Nanobody edits against an HPt domain-containing protein

The target was an HPt domain-containing protein from Eubacteriales, possibly a single domain of it.

Target sequence: MVDEKRLEAAGIDYKIAMERFGDNEEIFEKFLYRFADNTHFTDGKKAYEQKDYDGVLKAIHALKGFSGTLAMEEVYQASSAVVDNIRKEEYDKLPQNMEWLEKEYKRVMQIYQDT

Starting nanobody, numbered sequentially along the chain: QVQLQESGGGLVQAGGSLRLSCAASGNIDGQIFPGWYRQAPGKEREFVAGIAEGDFSVYADSVKGRFTISRDNAKNTVYLQMNSLKPEDTAVYYCAVLAPDPGGGGGPPQYWGQGTQVTVSS

The two are predicted to dock like this:
């Protein structure tokens, strides 16, 4: 079982997560384990560096969905902002939101380092 | 506002299969983290399966290997393929979608369907 304090410090809202999974910690942990294997952020960052905005949209939209399911509130919000930037062609705001997303993604990924 | 409509329930013999569908209407952007839940008579509602973007799926241990969740985003529809059904799978099956405010602190699934009965005879 993952430590609630570690999850909260990483930006994962444990209370919301448990409400979504009907207090089934095993199911939440199964999804959290699967998240460690996602390539969405890395694919999105690679596409961003290549100015492939369709590629960014595809990858970060998937990250938005997965992170939202797991109550990764800041990753969800930042990925939503990135998706909105591309859909609205607001590319001047995109670098700022990609930086925010990377910061919050790295914060979440810390939970996999010491277990 | 989101409305969910389940279909595909019915009576089936043990070992048989059913496919449940959940059609969503309304604005579900940022709310397409659907899950399937079930409630047998006299029991609490339990999680069955969920799917995240990119086709990442998770299953309760009791259905793993027998049930498959999938989605068709063009139709705003989520499916639950139920194979190798057992009498203990008998329940009302509910489709649900996560809270409508994905950035503001979510919560339990806010939108529920009316349920569809699945009955598995031995």

All structures and effects on binding were computed predictions, and none was measured.

The first step put glycine in place of Asp29 (CDR1) and aspartate in place of Ser57 and Val58 (CDR2), which seemed unfavorable to predicted binding. No reliable pose emerged, and the starting nanobody remained the working design. Asp29 had formed a salt bridge with target Arg87, and Val58 had rested against target Ile27, Lys30 and Phe31. A charge on that largely nonpolar patch may have been costly.

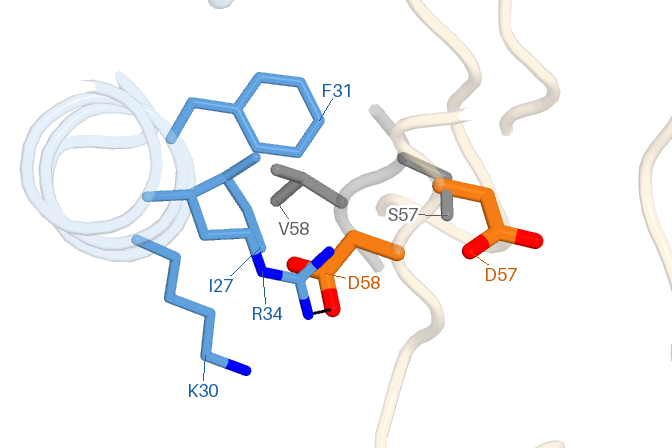
Aspartate in place of Ser57 and Val58 near target Ile27, Lys30, Phe31 and Arg34, with old side chains gray, new ones orange and target residues blue. Here and below, any dashes link polar atoms that lie close in one sampled model; some don't hold up in repeat predictions, and the text doesn't count them.

Introduced together, aspartate in place of Gly30, asparagine in place of Ala52 and arginine in place of Gly107 (CDR3) improved the predicted affinity and were kept. Where glycine had only grazed target Lys64, Asp30 formed salt bridges with it and Arg87 and a hydrogen bond to His61, so an acid appeared to suit this basic patch. Position 52 loosened against target Phe66, and position 107 exchanged a backbone hydrogen bond to target Arg20 for packing on Ile16. The pose also shifted, further obscuring each edit's share.

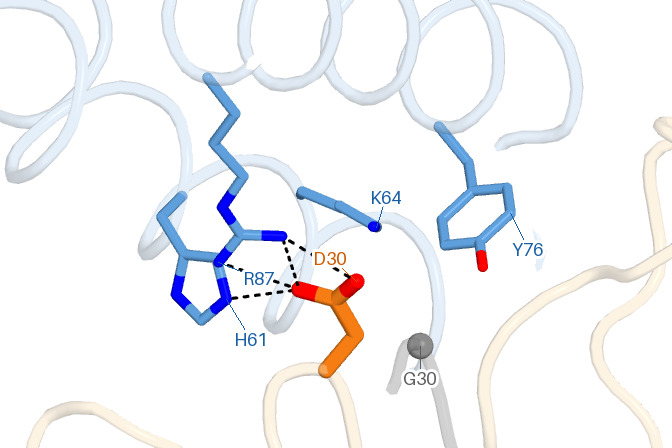
Aspartate in place of Gly30 near target His61, Lys64, Tyr76 and Arg87.

Under glutamine in place of Asn52, methionine in place of Phe56 and serine in place of Gly104, predicted binding was essentially unaffected, and the edits were not kept. Gln52 reached target Phe66 and Thr69, while Met56 retained target Arg34 but traded Phe31 for Phe66. Ser104 found no lasting partner, and binder Val58 lost target Lys30. Gains and losses may have cancelled.

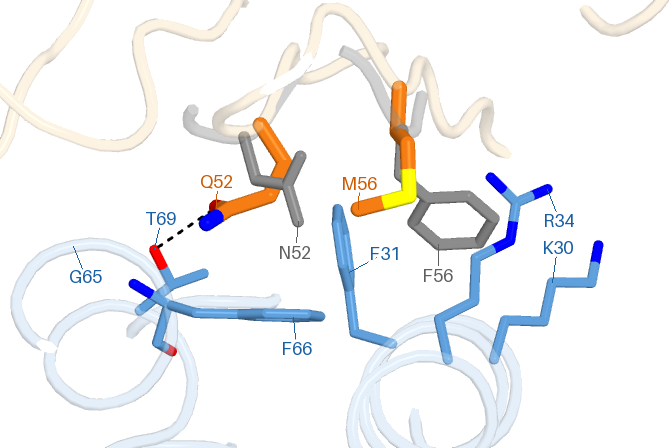
Glutamine in place of Asn52 and methionine in place of Phe56 near target Phe31, Arg34, Phe66 and Thr69.

When serine in place of Asp29 and aspartate in place of Asn52 were modeled, the complex was destabilized, and both were dropped. Asp52 gained a salt bridge with target Arg34, but Ser29 lost contact and binder Asp30 lost its bridges to target Lys64 and Arg87. The new charge pair apparently did not compensate.

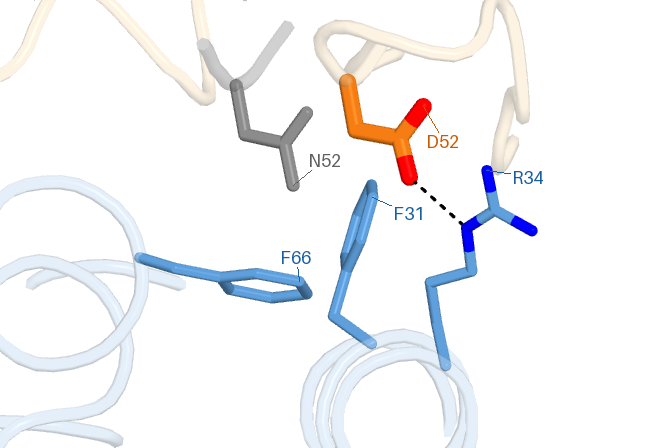
Aspartate in place of Asn52 near target Phe31, Arg34 and Phe66.

Tyrosine in place of Gly50, threonine in place of Tyr59 and phenylalanine in place of Gly106 appeared unfavorable to computed binding and were discarded. The model could not place this variant with confidence. Gly50 had lain near target Phe31, Tyr59 near Ile27 and Lys30, and Gly106 near Glu73, Tyr76 and Gln77. Aromatic rings may not have fitted where the glycines sat.

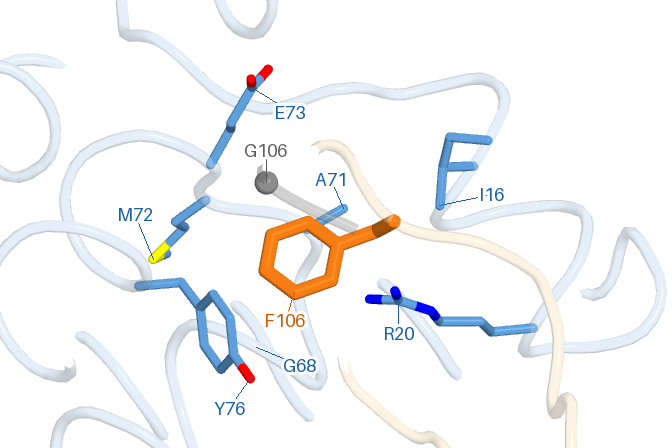
Phenylalanine in place of Gly106, laid onto the earlier design's pose, near target Gly68, Glu73 and Tyr76.

Serine in place of Phe33 with tyrosine in place of Gly106 compromised the predicted affinity, leaving the working design unchanged. The pose was again uncertain. Phe33 had packed against target Phe21, Phe31 and Thr69, a surface that a small polar side chain could hardly cover, although the ring at 106 could also have been responsible.

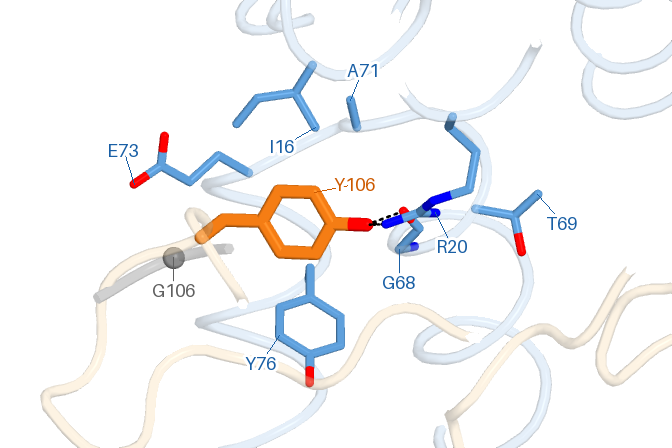
Tyrosine in place of Gly106 near target Gly68, Glu73 and Tyr76.

With alanine in place of Val58, aspartate in place of Pro100 and proline in place of Gly104, predicted binding was better, and all three were carried forward. Ala58 preserved valine's contacts, and Pro104 had no steady partner. Whereas Pro100 had only brushed target Tyr76, Asp100 took over the salt bridge to target Lys64 from Asp30. Binder Arg107 also paired with target Glu73, and Pro102 settled on Tyr76, suggesting a better-seated CDR3.

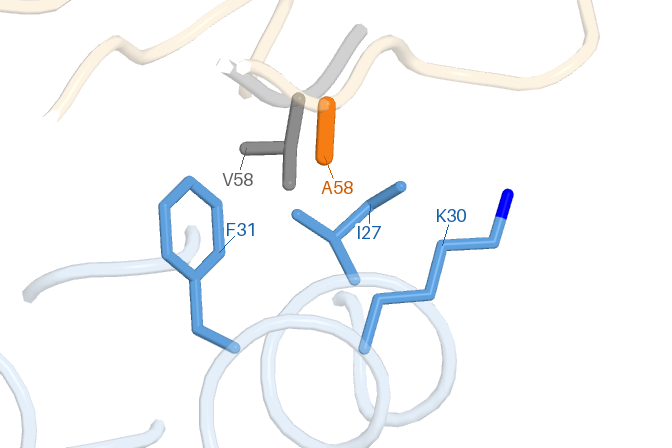
Alanine in place of Val58 near target Ile27, Lys30 and Phe31.

Modeling valine in place of Gly50 and threonine in place of Asp100 destabilized the complex, so neither was retained. Val50 packed on target Phe31, but binder Phe47 lost target Phe21, perhaps through crowding. Uncharged Thr100 could not sustain the salt bridge to target Lys64.

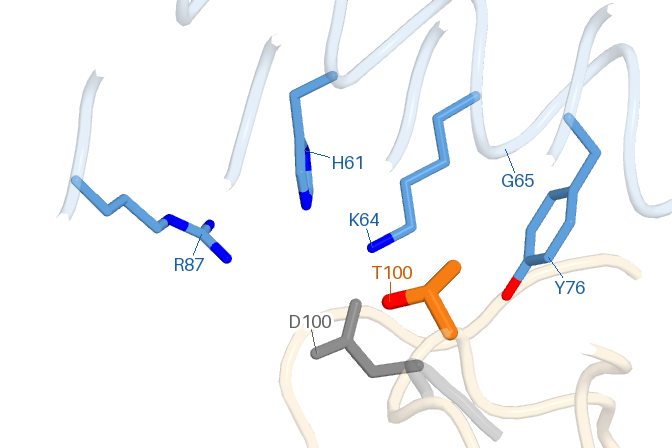
Threonine in place of Asp100 near target His61, Lys64 and Tyr76.

Methionine in place of Gly50, glutamine in place of Glu53 and leucine in place of Gly106 seemed unfavorable to predicted binding and were set aside. Met50 reached target Phe21 and Phe31, while binder Phe33 and Asn52 lost those respective contacts, as though displaced. Gln53 stayed peripheral, and the Leu106 backbone bonded to target Gln77, but binder Pro102 left target Tyr76.

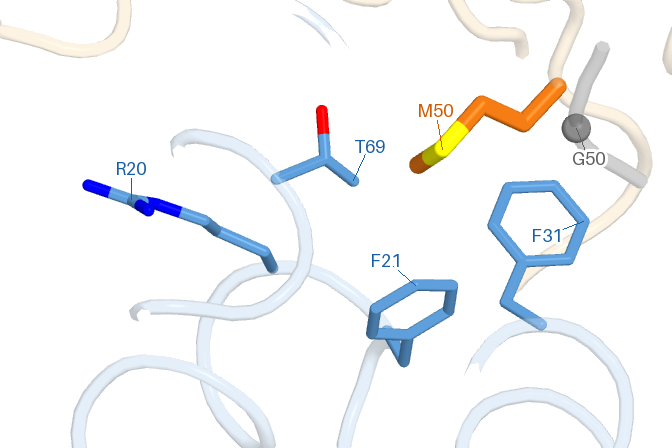
Methionine in place of Gly50 near target Phe21, Phe31 and Thr69.

Introduced into the working design, leucine in place of Phe56, threonine in place of Ser57 and phenylalanine in place of Leu98 severely compromised the predicted affinity and were rejected. Leu56 traded target Lys30 for Phe66, while Thr57 still skimmed target Phe31 and Phe98 still met Arg20. Binder Arg107 lost its bridge to target Glu73, but the contacts did not fully explain so large a decline.

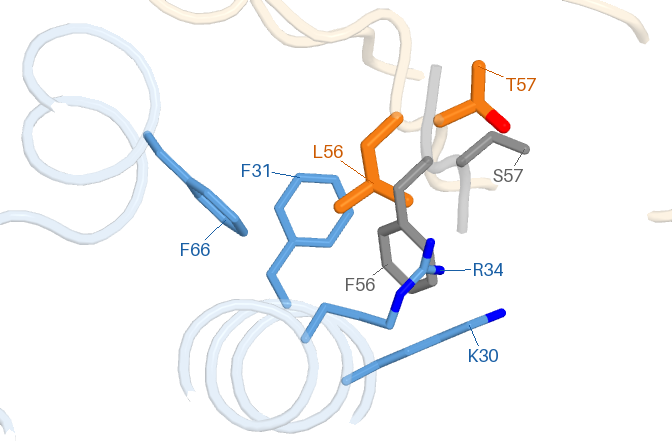
Leucine in place of Phe56 and threonine in place of Ser57 near target Lys30, Phe31, Arg34 and Phe66.

Under tyrosine in place of Phe33, alanine in place of Glu53 and isoleucine in place of Asp100, predicted binding was far worse, and none was kept. No dependable pose was found. The added hydroxyl at 33 may have suited the target's Phe21 and Phe31 poorly, and isoleucine offered no charge for target Lys64. Glu53 had made only marginal contact.

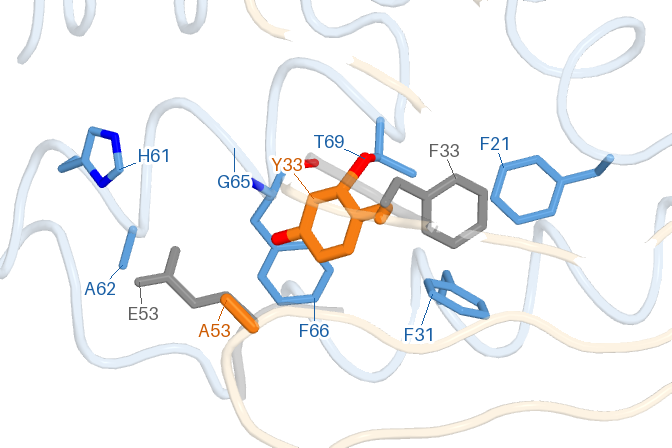
Tyrosine in place of Phe33 and alanine in place of Glu53 near target Phe21, Phe31, His61 and Ala62.

When tryptophan in place of Phe56, glutamine in place of Asp100 and asparagine in place of Pro108 were modeled, the complex was strongly destabilized, and the working design stood. Trp56 reached target Phe66 but left Lys30 and Phe31. Gln100 exchanged the salt bridge for a backbone hydrogen bond to target Tyr76, and Asn108 gave up proline's packing on that ring. Binder Arg107 also lost its bridges to target Asp13 and Glu73, suggesting a broadly loosened CDR3.

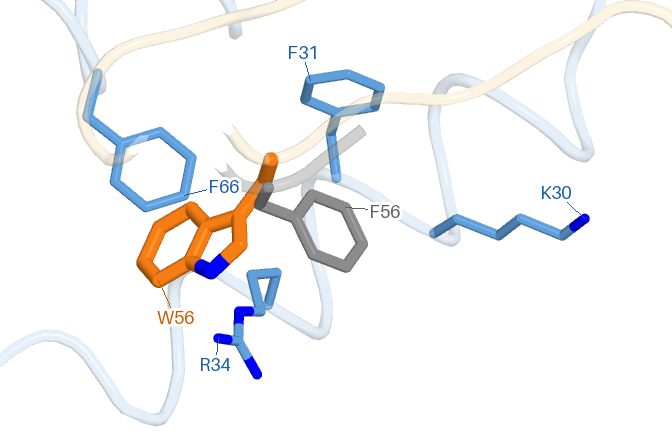
Tryptophan in place of Phe56 near target Lys30, Phe31, Arg34 and Phe66.

Alanine in place of Pro34 and isoleucine in place of Asn52 appeared favorable to computed binding and were adopted. Position 34 made no steady contact before or after. Asn52 had packed only on target Phe31, whereas Ile52 also covered Phe66 and Thr69, plausibly a good nonpolar match. Binder Leu98 gained target Thr69 as well, although Asp30 lost its hydrogen bond to target His61.

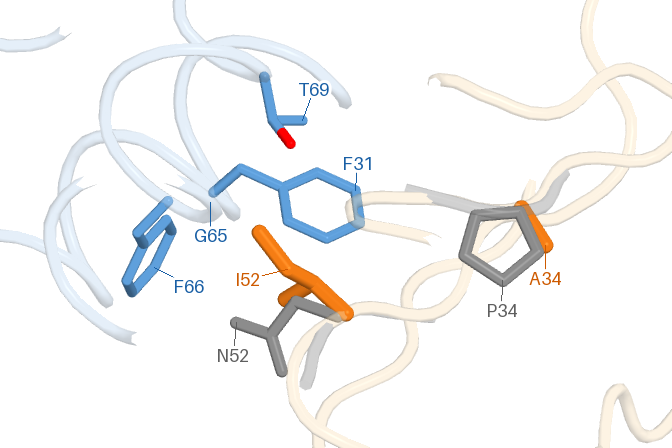
Isoleucine in place of Asn52 and alanine in place of Pro34 near target Phe31, Phe66 and Thr69.

Serine in place of Asp29, asparagine in place of Ile52 and isoleucine in place of Pro109 improved the predicted affinity and entered the working design. Position 52 withdrew to target Phe31 alone, so isoleucine's wider packing was apparently dispensable. Positions 29 and 109 had no lasting contacts in either form. The gain may have been indirect: binder Ile32 now packed on target Gly68 and made a backbone hydrogen bond to Thr69, while Asp100 traded hydrogen bonds to target His61 and Lys64 for one to Tyr76.

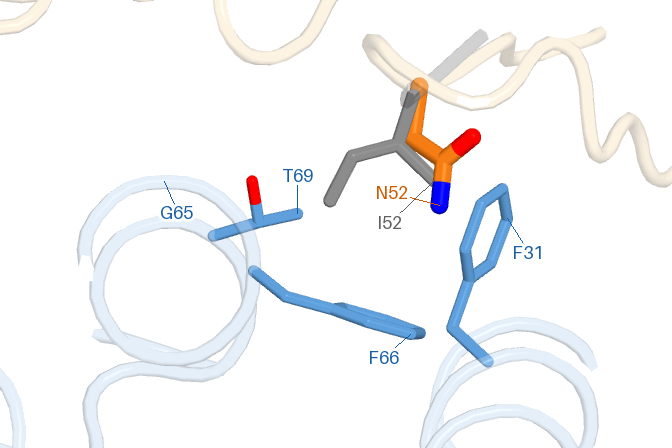
Asparagine in place of Ile52 near target Phe31, Phe66 and Thr69.

With leucine in place of Ile32, valine in place of Ile51 and proline in place of Gly106, predicted binding was worse, and the edits were dropped. Leu32 kept target Gly65 but lost Gly68 and Thr69, and Val51 lost a faint contact with target Phe31. Pro106, which lacks an amide hydrogen and restricts the loop, no longer made glycine's backbone bond to target Gln77.

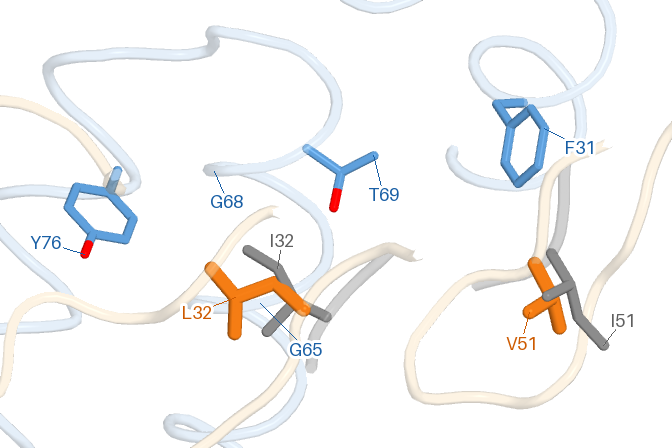
Leucine in place of Ile32 and valine in place of Ile51 near target Phe31, Gly65, Gly68 and Thr69.

When isoleucine in place of Gln31, alanine in place of Asp101 and leucine in place of Gln110 were modeled, the complex was stabilized, and all three were kept. Ala101 retained the backbone hydrogen bond to target Tyr76 and added one to Lys64. Ile31 stayed off the target and Leu110 only skirted target Glu19 and Arg20, so the contacts explained little else.

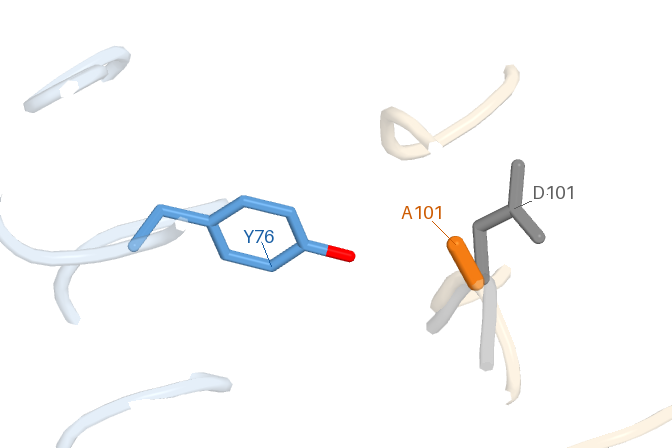
Alanine in place of Asp101 near target Tyr76.

This variant was the best overall, with a confidently modeled interface and far better predicted binding than the starting nanobody.

Final sequence: QVQLQESGGGLVQAGGSLRLSCAASGNISDIIFAGWYRQAPGKEREFVAGINEGDFSAYADSVKGRFTISRDNAKNTVYLQMNSLKPEDTAVYYCAVLADAPGPGGRPILYWGQGTQVTVSS

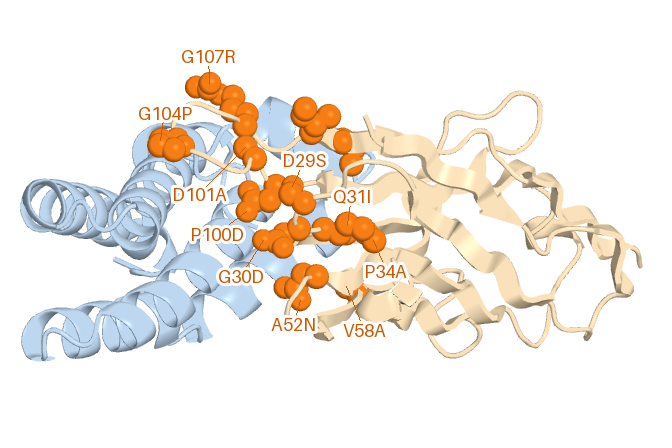
The whole final complex, with the target pale blue, the binder pale orange and side chains that differ from the start as orange spheres.

The predictions favored nonpolar cover for the target's Phe21, Ile27, Phe31 and Thr69, supplied by binder Phe33, Phe47, Phe56, Ala58 and Leu98, with Ile32 against target Gly65 and Gly68. Beside this patch they favored acids at binder positions 30 and 100, facing target His61 and Lys64, and arginine at 107, facing target Glu73. CDR3 added Pro108 packing on target Tyr76 and backbone hydrogen bonds to Tyr76, Gln77 and Ser80. Position 52 accepted asparagine, glutamine or isoleucine.

The predictions argued against replacing binder Gly50, Gly106, Phe33 or Asp100, since every variant that did so fared worse. Aspartate at 52 or 58 and leucine or tryptophan at 56 also appeared only in poorer designs. Because edits always came in groups, these preferences remained inferences.